Scientist: The target is a tetratricopeptide repeat protein from Allobacillus: MEEQLNQAMTLRENGELNKSKSLLVELAEIYPFYASINYECAQSLMLVGKESEAVPYFEQALRLGLPSEALADTYIYLSQGYQVIGDQERAIEAFQKGNQLKQEQNKLEQHQRAVDANKVTE

The starting minibinder is: MSEEELEEIEEELEELIEALEELLSFVIEAIKDDDGDEEDKKRALEVAKERARKIKKKARKILAKNATKKHRELWNKMLFLLAKIGIEIDKVLK

In silico complex, binder last:
């Protein structure tokens, strides 16, 4: 599992996006209950223009639990996938959730930058 | 791939991000137009939708050359803009 996941990430870094996607789809079929594998599979599908196919993998990753820093982007990816499917209600809901999470993330980052700037005066 | 080639890919993606930002501004302004003909508004939004599709396709072709972490971050920003453009257009065309 981990060796094949590392291979898929290396393929992605090298621009071999379809090969990486094929490996990750295979990994998600073998190991369907890892949030990270479902997430990376969905990401590869987004990169090769198969957004509708990415939707069930993003949904599974959310059900299994993603770290909070990945949530905003995941909902934005879902919004794109739902738009391609033609499910506008779900696309709007996912976009609103993702946008809300990004705004919360930005507020936290602005606060941290202000804290760090005050430390420079020490 | 050479550092120059990677920088060219990054620059191409940034140009497409600028194009999407301009397209989003166009869409928002078209929706706000109080004295426009509703048929003309819908035509403008259909053109915007097709342009967004073409920009997305071009970005994917560029990413097929190489997809570093930086290039994927730019792609994620493009996906955000594309999602927002699509949502705004569909408010009128649906």
């Amino acid at each position: 599992m981990e060796e094949q996941l590392n291979q898929a990430m290396t393929l992605r870094e090298n621009g071999e996006l379809n090969k990486s996607k094929s490996l990750l789809v295979e990994l998600a079929e073998i190991y369907p209950f890892y949030a990270s594998i479902n997430y990376e599979c969905a990401q590869s599908l987004m990169l090769v223009g198969k957004e509708s196919e990415a939707v069930p993998y993003f949904e599974q990753a959310l059900r299994l639990g993603l770290p909070s820093e990945a949530l905003a982007d995941t909902y934005i990816y879902l919004s794109q996938g739902y738009q391609v499917i033609g499910d506008q209600e779900r696309a709007i809901e996912a976009f609103q959730k993702g946008n809300q999470l990004k705004q919360e993330q930005n507020k936290l980052e602005q606060h941290q930058r202000a804290v760090d700037a005050n430390k420079v005066t020490e | 791939m050479s550092e120059e080639e990677l920088e060219e890919i990054e620059e191409e993606l940034e140009e497409l991000i600028e194009a999407l930002e301009e397209l989003l501004s166009f869409v928002i302004e078209a929706i706000k137009d109080d004295d426009g003909d509703e048929e003309d508004k819908k035509r403008a939004l259909e053109v915007a939708k097709e342009r967004a599709r073409k920009i997305k396709k071009k970005a994917r072709k560029i990413l097929a050359k190489n997809a570093t972490k930086k290039h994927r971050e730019l792609w994620n920003k493009m996906l955000f803009l594309l999602a927002k453009i699509g949502i705004e257009i569909d408010k009128v065309l649906k």

Colleague: All structures and binding changes here are computed predictions, unconfirmed by measurement.

Scientist: Binder A83 rests against target Q80 and F95, with a backbone hydrogen bond to target Q83. Would A83Q compromise the binder's hold?

Colleague: Yes, severely, by prediction, so the starting design remains the incumbent. The glutamine hydrogen-bonds to target S79, Q80 and Q83, but binder R72 loses target R12 and E13, and binder L79 loses target M46. Accommodating the longer side chain may shift the helix.

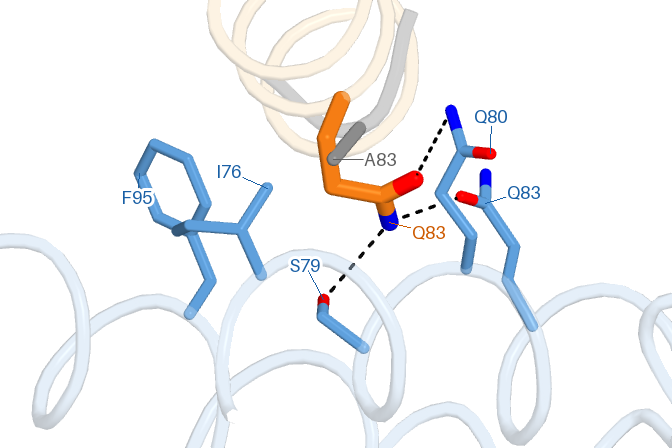
A83Q beside target S79, Q80, Q83 and F95, with the old side chain gray, the new one orange and target residues blue. Throughout, dashed lines are the polar contacts of just the one model drawn; the text follows the consensus of the predictions, so the two can differ.

Scientist: Binder S25 has no lasting target contact, while I87 touches target Q83, A91, I92 and F95. Does S25A with I87V give the target a stronger partner?

Colleague: Yes, a stronger predicted partner, and the new incumbent. A25 stays off the interface, valine keeps target I92 and F95, and binder R60 gains target L47. The smaller side chain may seat more easily, though neither mutation is tested alone.

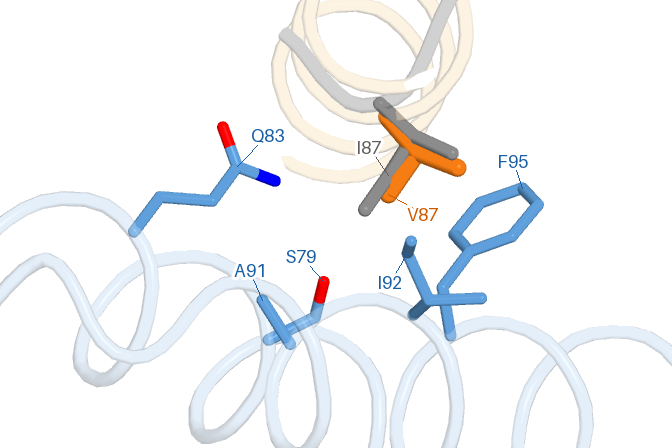
I87V beside target Q83, A91, I92 and F95.

Scientist: The binder's loop residue A67 touches target R12 and shares a backbone hydrogen bond with E13; binder W75 lies against target L47. How's binding affected by A67V with W75F?

Colleague: Negatively, in the prediction, so both are dropped. Valine only grazes target E13, phenylalanine keeps L47, and binder N66 loses its bond to target E13's backbone. Looser loop anchoring or the smaller ring could be responsible.

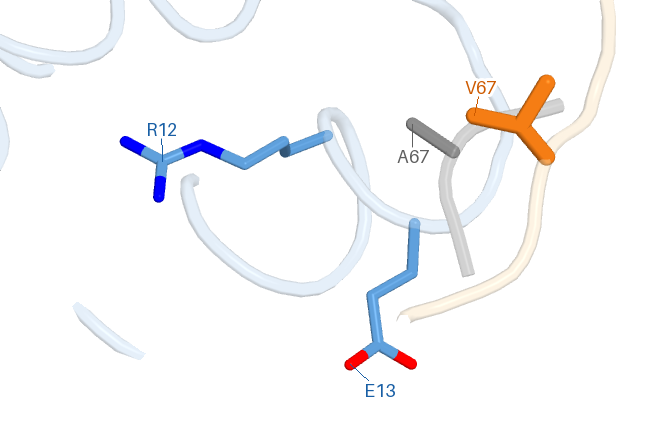
A67V near target R12 and E13.

Scientist: Binder K84, in helix 3, leans on target F95. Would K84I be worth keeping?

Colleague: No, predicted binding declines. Isoleucine still touches target F95, but binder F80 no longer does. Perhaps the branched side chain disturbs how its neighbors fit around that ring.

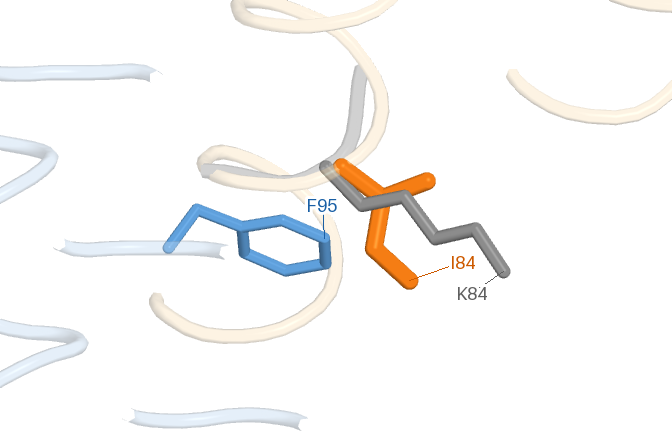
K84I beside target F95.

Scientist: Binder A67 meets target R12 and E13, F80 lies against target I76, F95 and K102, and K94 grazes target Q88. Do A67E, F80N and K94Q make a weaker binder?

Colleague: Yes, it is predicted to be far weaker, and the incumbent stays. Glutamate forms a salt bridge with target R12 and glutamine reaches Q88, but asparagine hardly meets I76 and F95. Lost nonpolar packing or the lost backbone bond at binder position 67 may outweigh those gains.

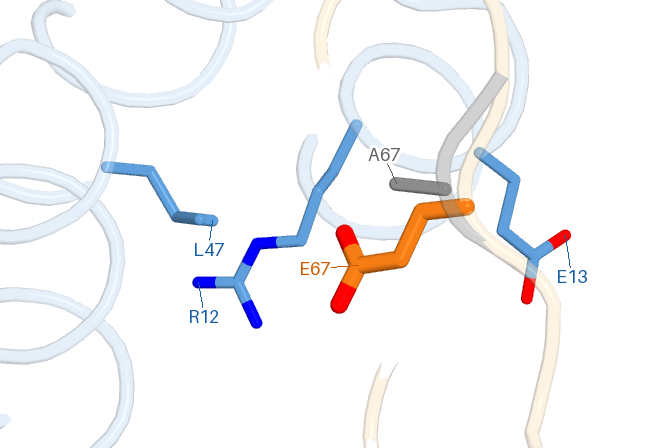
A67E near target R12, E13 and L47.

Scientist: Binder L79, in helix 3, sits against target M46 and Y77. Would L79I compromise the hold?

Colleague: Unlikely; the hold is predicted to tighten, and this mutant becomes the incumbent. Isoleucine keeps target Y77 and trades M46 for I76. Since size and hydrophobicity hardly change, branching nearer the backbone probably suits this surface better.

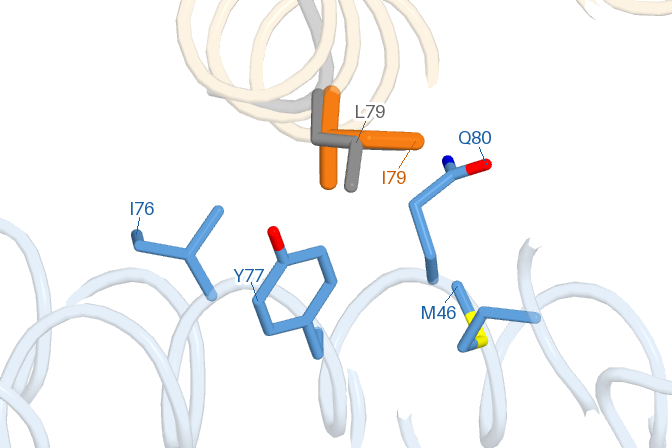
L79I among target M46, I76, Y77 and Q80.

Scientist: Binder R60, in helix 2, touches target L47, V48 and G49 and forms a salt bridge with E51. Binder A67 bonds to target E13's backbone, and binder N76 to target Y77. Do R60Q, A67V and N76D make a stronger partner?

Colleague: Yes, by prediction, and all three carry forward. Binder Q60 hydrogen-bonds to target E51 and M46's backbone, while V67 settles against target R12. Binder D76 keeps the bond to target Y77, despite target D73's nearby negative charge. The glutamine's bonds may position helix 2 better, but the credit can't be assigned. A67V has now appeared in both a losing and a winning mutant.

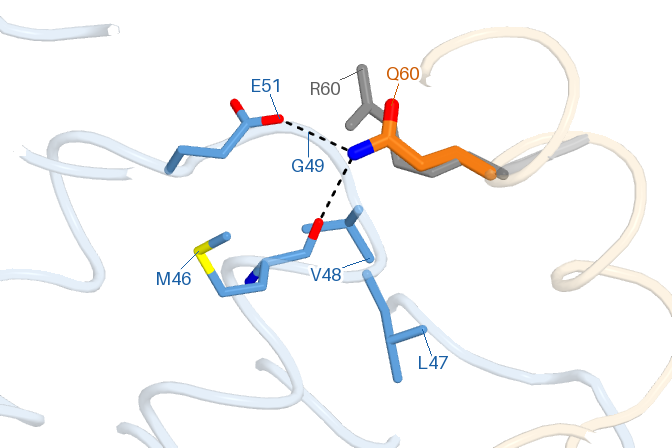
R60Q beside target M46, L47, V48, G49 and E51.

Scientist: Binder A83 still touches target F95 and has its backbone bond with target Q83. How's binding affected by A83I?

Colleague: Very negatively, the prediction says, so alanine stays. No reliable bound arrangement emerges, leaving the new contacts unknown. With polar glutamine and nonpolar isoleucine both faring badly, the likely problem is lack of room.

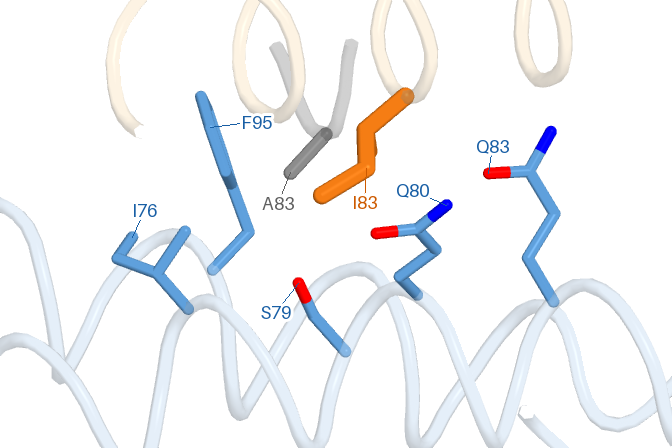
A83I beside target S79, Q80, Q83 and F95.

Scientist: Binder N66 hydrogen-bonds to target E13's backbone. Binder R72 pairs with target E40 and touches Q43, but lies near the target's positive R12. Would N66G with R72Q be worth keeping?

Colleague: Yes, computed binding improves, giving a new incumbent. Glycine only brushes target residues 12 to 15, and glutamine hydrogen-bonds to target Q43. Binder V67 gains a backbone bond with target R12 and contact with L47. Relieved charge repulsion and a more pliable loop are both plausible reasons.

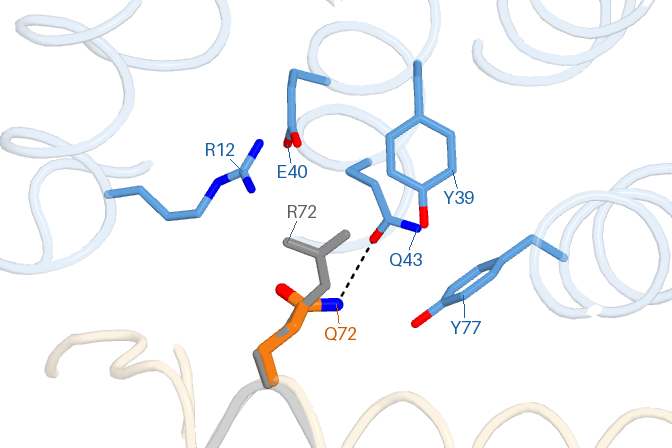
R72Q near target R12, E40 and Q43.

Scientist: Binder Q72 has that bond to target Q43, and I79 nestles against target I76, Y77 and Q80. Do Q72M and I79L weaken the binder?

Colleague: Yes, it is modelled as weaker, and neither is kept. Methionine gives up the hydrogen bond to touch target L47, which binder L63 and V67 lose. Leucine returns to target M46 and Y77. That fits the earlier preference for isoleucine, although methionine may also contribute.

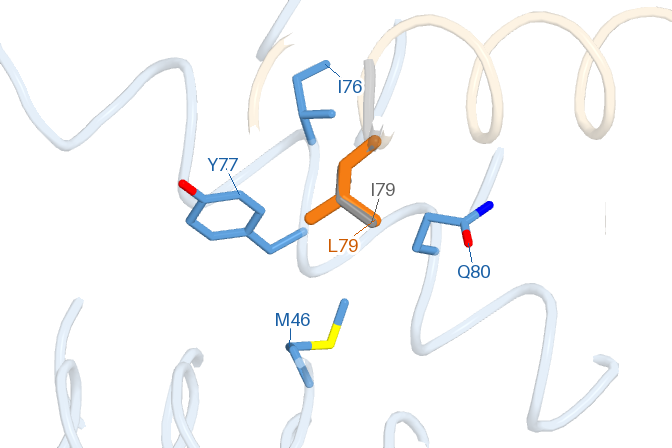
I79L among target M46, I76, Y77 and Q80.

Scientist: Binder G66 skims target residues 12 to 15, D76 bonds to target Y77, and F80 contacts target I76, F95, N99 and K102. Would G66A, D76S and F80K compromise the hold?

Colleague: Yes, the predicted loss is large, and the incumbent stands. The mutant can't be placed on the target with confidence, so contacts offer no explanation. Lysine might be unwelcome beside nonpolar residues and target K102's positive charge, but its effect isn't isolated.

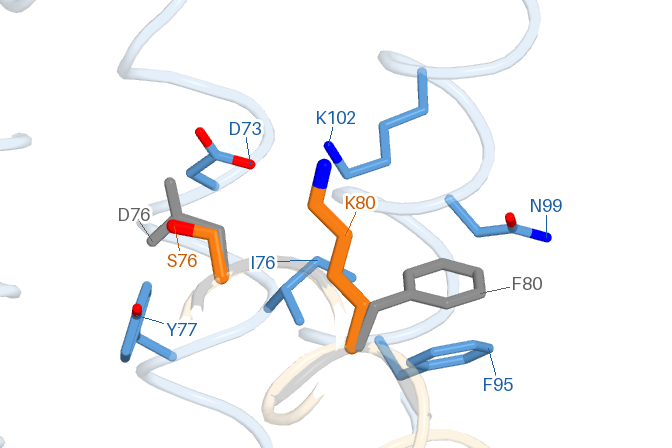
F80K and D76S, laid onto the earlier design's pose, near target D73, I76, Y77, F95 and K102.

Scientist: Binder V67 touches target R12 and L47, Q72 bonds to target Q43, and F80 covers the patch around target F95. Do V67Q, Q72L and F80M make a stronger partner?

Colleague: No, a weaker one is expected, so none carries forward. Glutamine bonds with the backbone of target R12 and E13, and methionine keeps I76, F95 and K102 but misses N99. Leucine trades the bond to target Q43 for contact with L47, which binder L63 loses. The resemblance to Q72M suggests, without proving, that position 72 contributes.

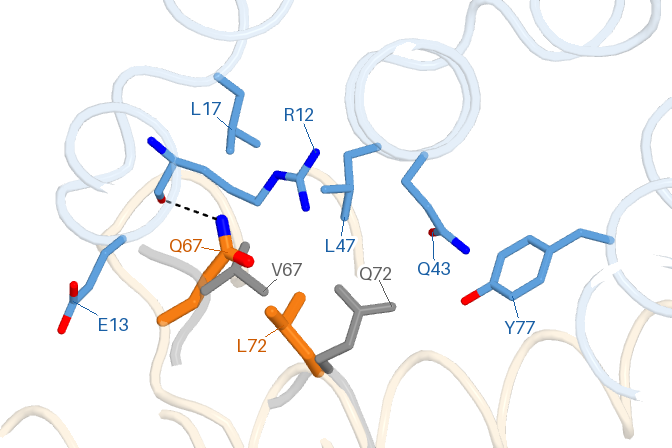
V67Q and Q72L near target R12, E13, Q43 and L47.

Scientist: Binder V87 rests on target I92 and F95. How's binding affected by V87F?

Colleague: It isn't, really, in the prediction, so valine stays. Phenylalanine keeps both contacts and adds target Q96, while binder F80 loses target N99. There seems to be room for a larger nonpolar group, but little reward.

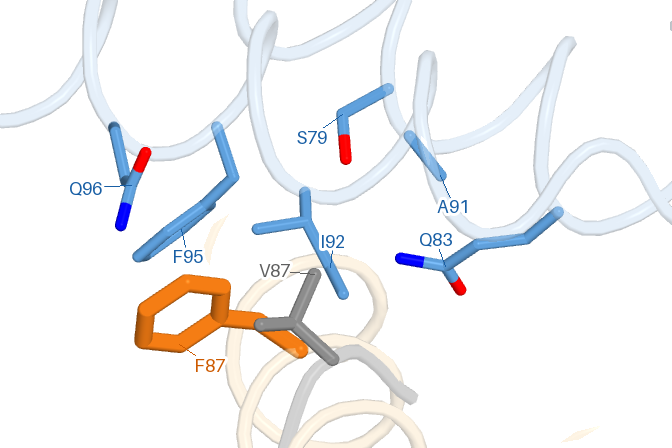
V87F beside target I92, F95 and Q96.

Scientist: Binder K65 grazes target N14 and G15, Q72 bonds to target Q43, and I79 meets target I76, Y77 and Q80. Would K65Q, Q72Y and I79F be worth adopting?

Colleague: No, predicted binding falls sharply. Binder Q65 remains peripheral. Tyrosine leaves target Q43 for R12 and L47, and phenylalanine swaps target I76 for M46. Binder L63 and V67 both lose target L47, so the two rings may be displacing useful packing.

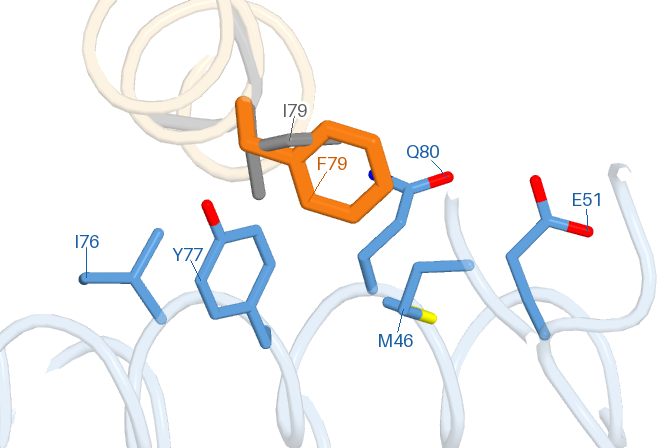
I79F among target M46, I76, Y77 and Q80.

Scientist: Returning to binder V87, against target I92 and F95, does V87H make a weaker binder?

Colleague: Yes, much weaker by prediction, and valine is retained. Histidine keeps only target I92, and the binder loses more distant contacts with target L47 and Y77. Because phenylalanine is tolerated, polarity is a likelier cause than bulk.

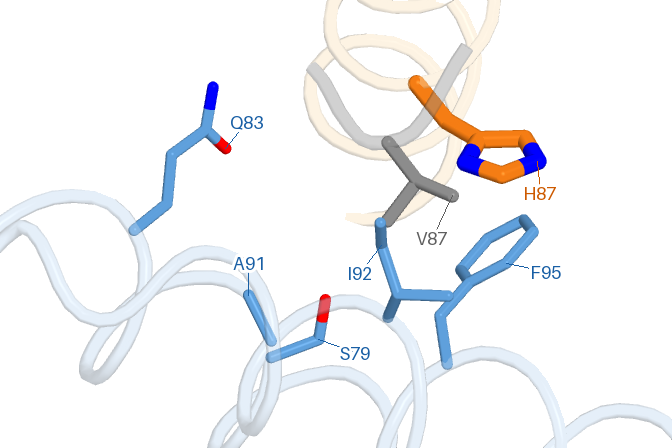
V87H beside target A91, I92 and F95.

Scientist: Binder F80 touches target I76, F95, N99 and K102, and D90 hydrogen-bonds to target Q88. Would F80T with D90T compromise the hold?

Colleague: Unlikely; the predicted hold stays about the same, and the incumbent remains. Binder T80 scarcely reaches target I76, F95 and K102, while T90 touches target Q88 without the hydrogen bond. The contacts don't explain this tolerance, which cautions against blaming earlier losses solely on removing the F80 ring.

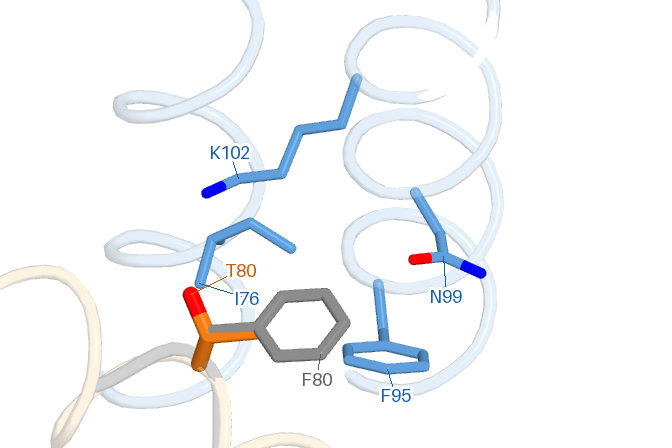
F80T near target I76, F95, N99 and K102.

Scientist: Which design comes out best overall?

Colleague: The one carrying S25A, R60Q, N66G, A67V, R72Q, N76D, L79I and I87V. It is predicted to bind far better than the start, with a confidently modelled interface. Its sequence is: MSEEELEEIEEELEELIEALEELLAFVIEAIKDDDGDEEDKKRALEVAKERARKIKKKAQKILAKGVTKKHQELWDKMIFLLAKIGVEIDKVLK

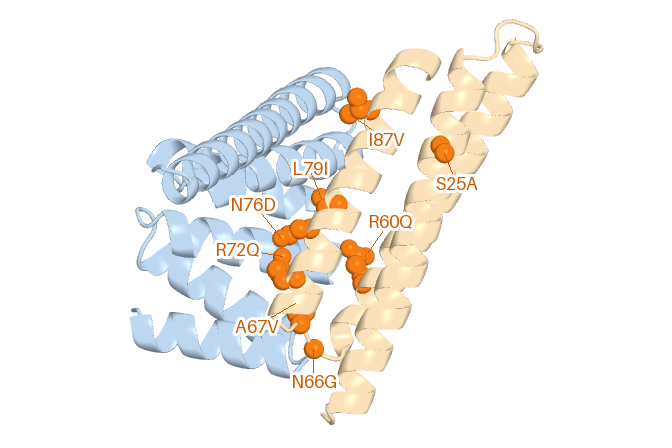
The final complex, with the target pale blue, the binder pale orange and side chains that differ from the start as orange spheres.

Scientist: What does this target want from a binder?

Colleague: The predictions favor a closely fitted, largely nonpolar face on helix 3. Binder W75 lies against target L47 and Y77, and isoleucine at 79 reaches target I76, Y77 and Q80. Around target F95, the binder does best with tiny alanine at 83, lysine rather than isoleucine at 84, and nonpolar valine or phenylalanine at 87. Binder F80 packs broadly, yet appears replaceable by threonine alongside D90T.

Hydrogen bonds surround that face: binder Q60 to target M46 and E51, Q72 to target Q43, and D76 to target Y77, with the G66 and V67 loop against target R12. Support for these comes only from combined mutations.

The predictions argue most clearly against enlarging binder position 83 or placing histidine at 87. More tentatively, they disfavor lysine at 80, a ring at 79, and large hydrophobic residues at 72 that abandon target Q43 and crowd L47.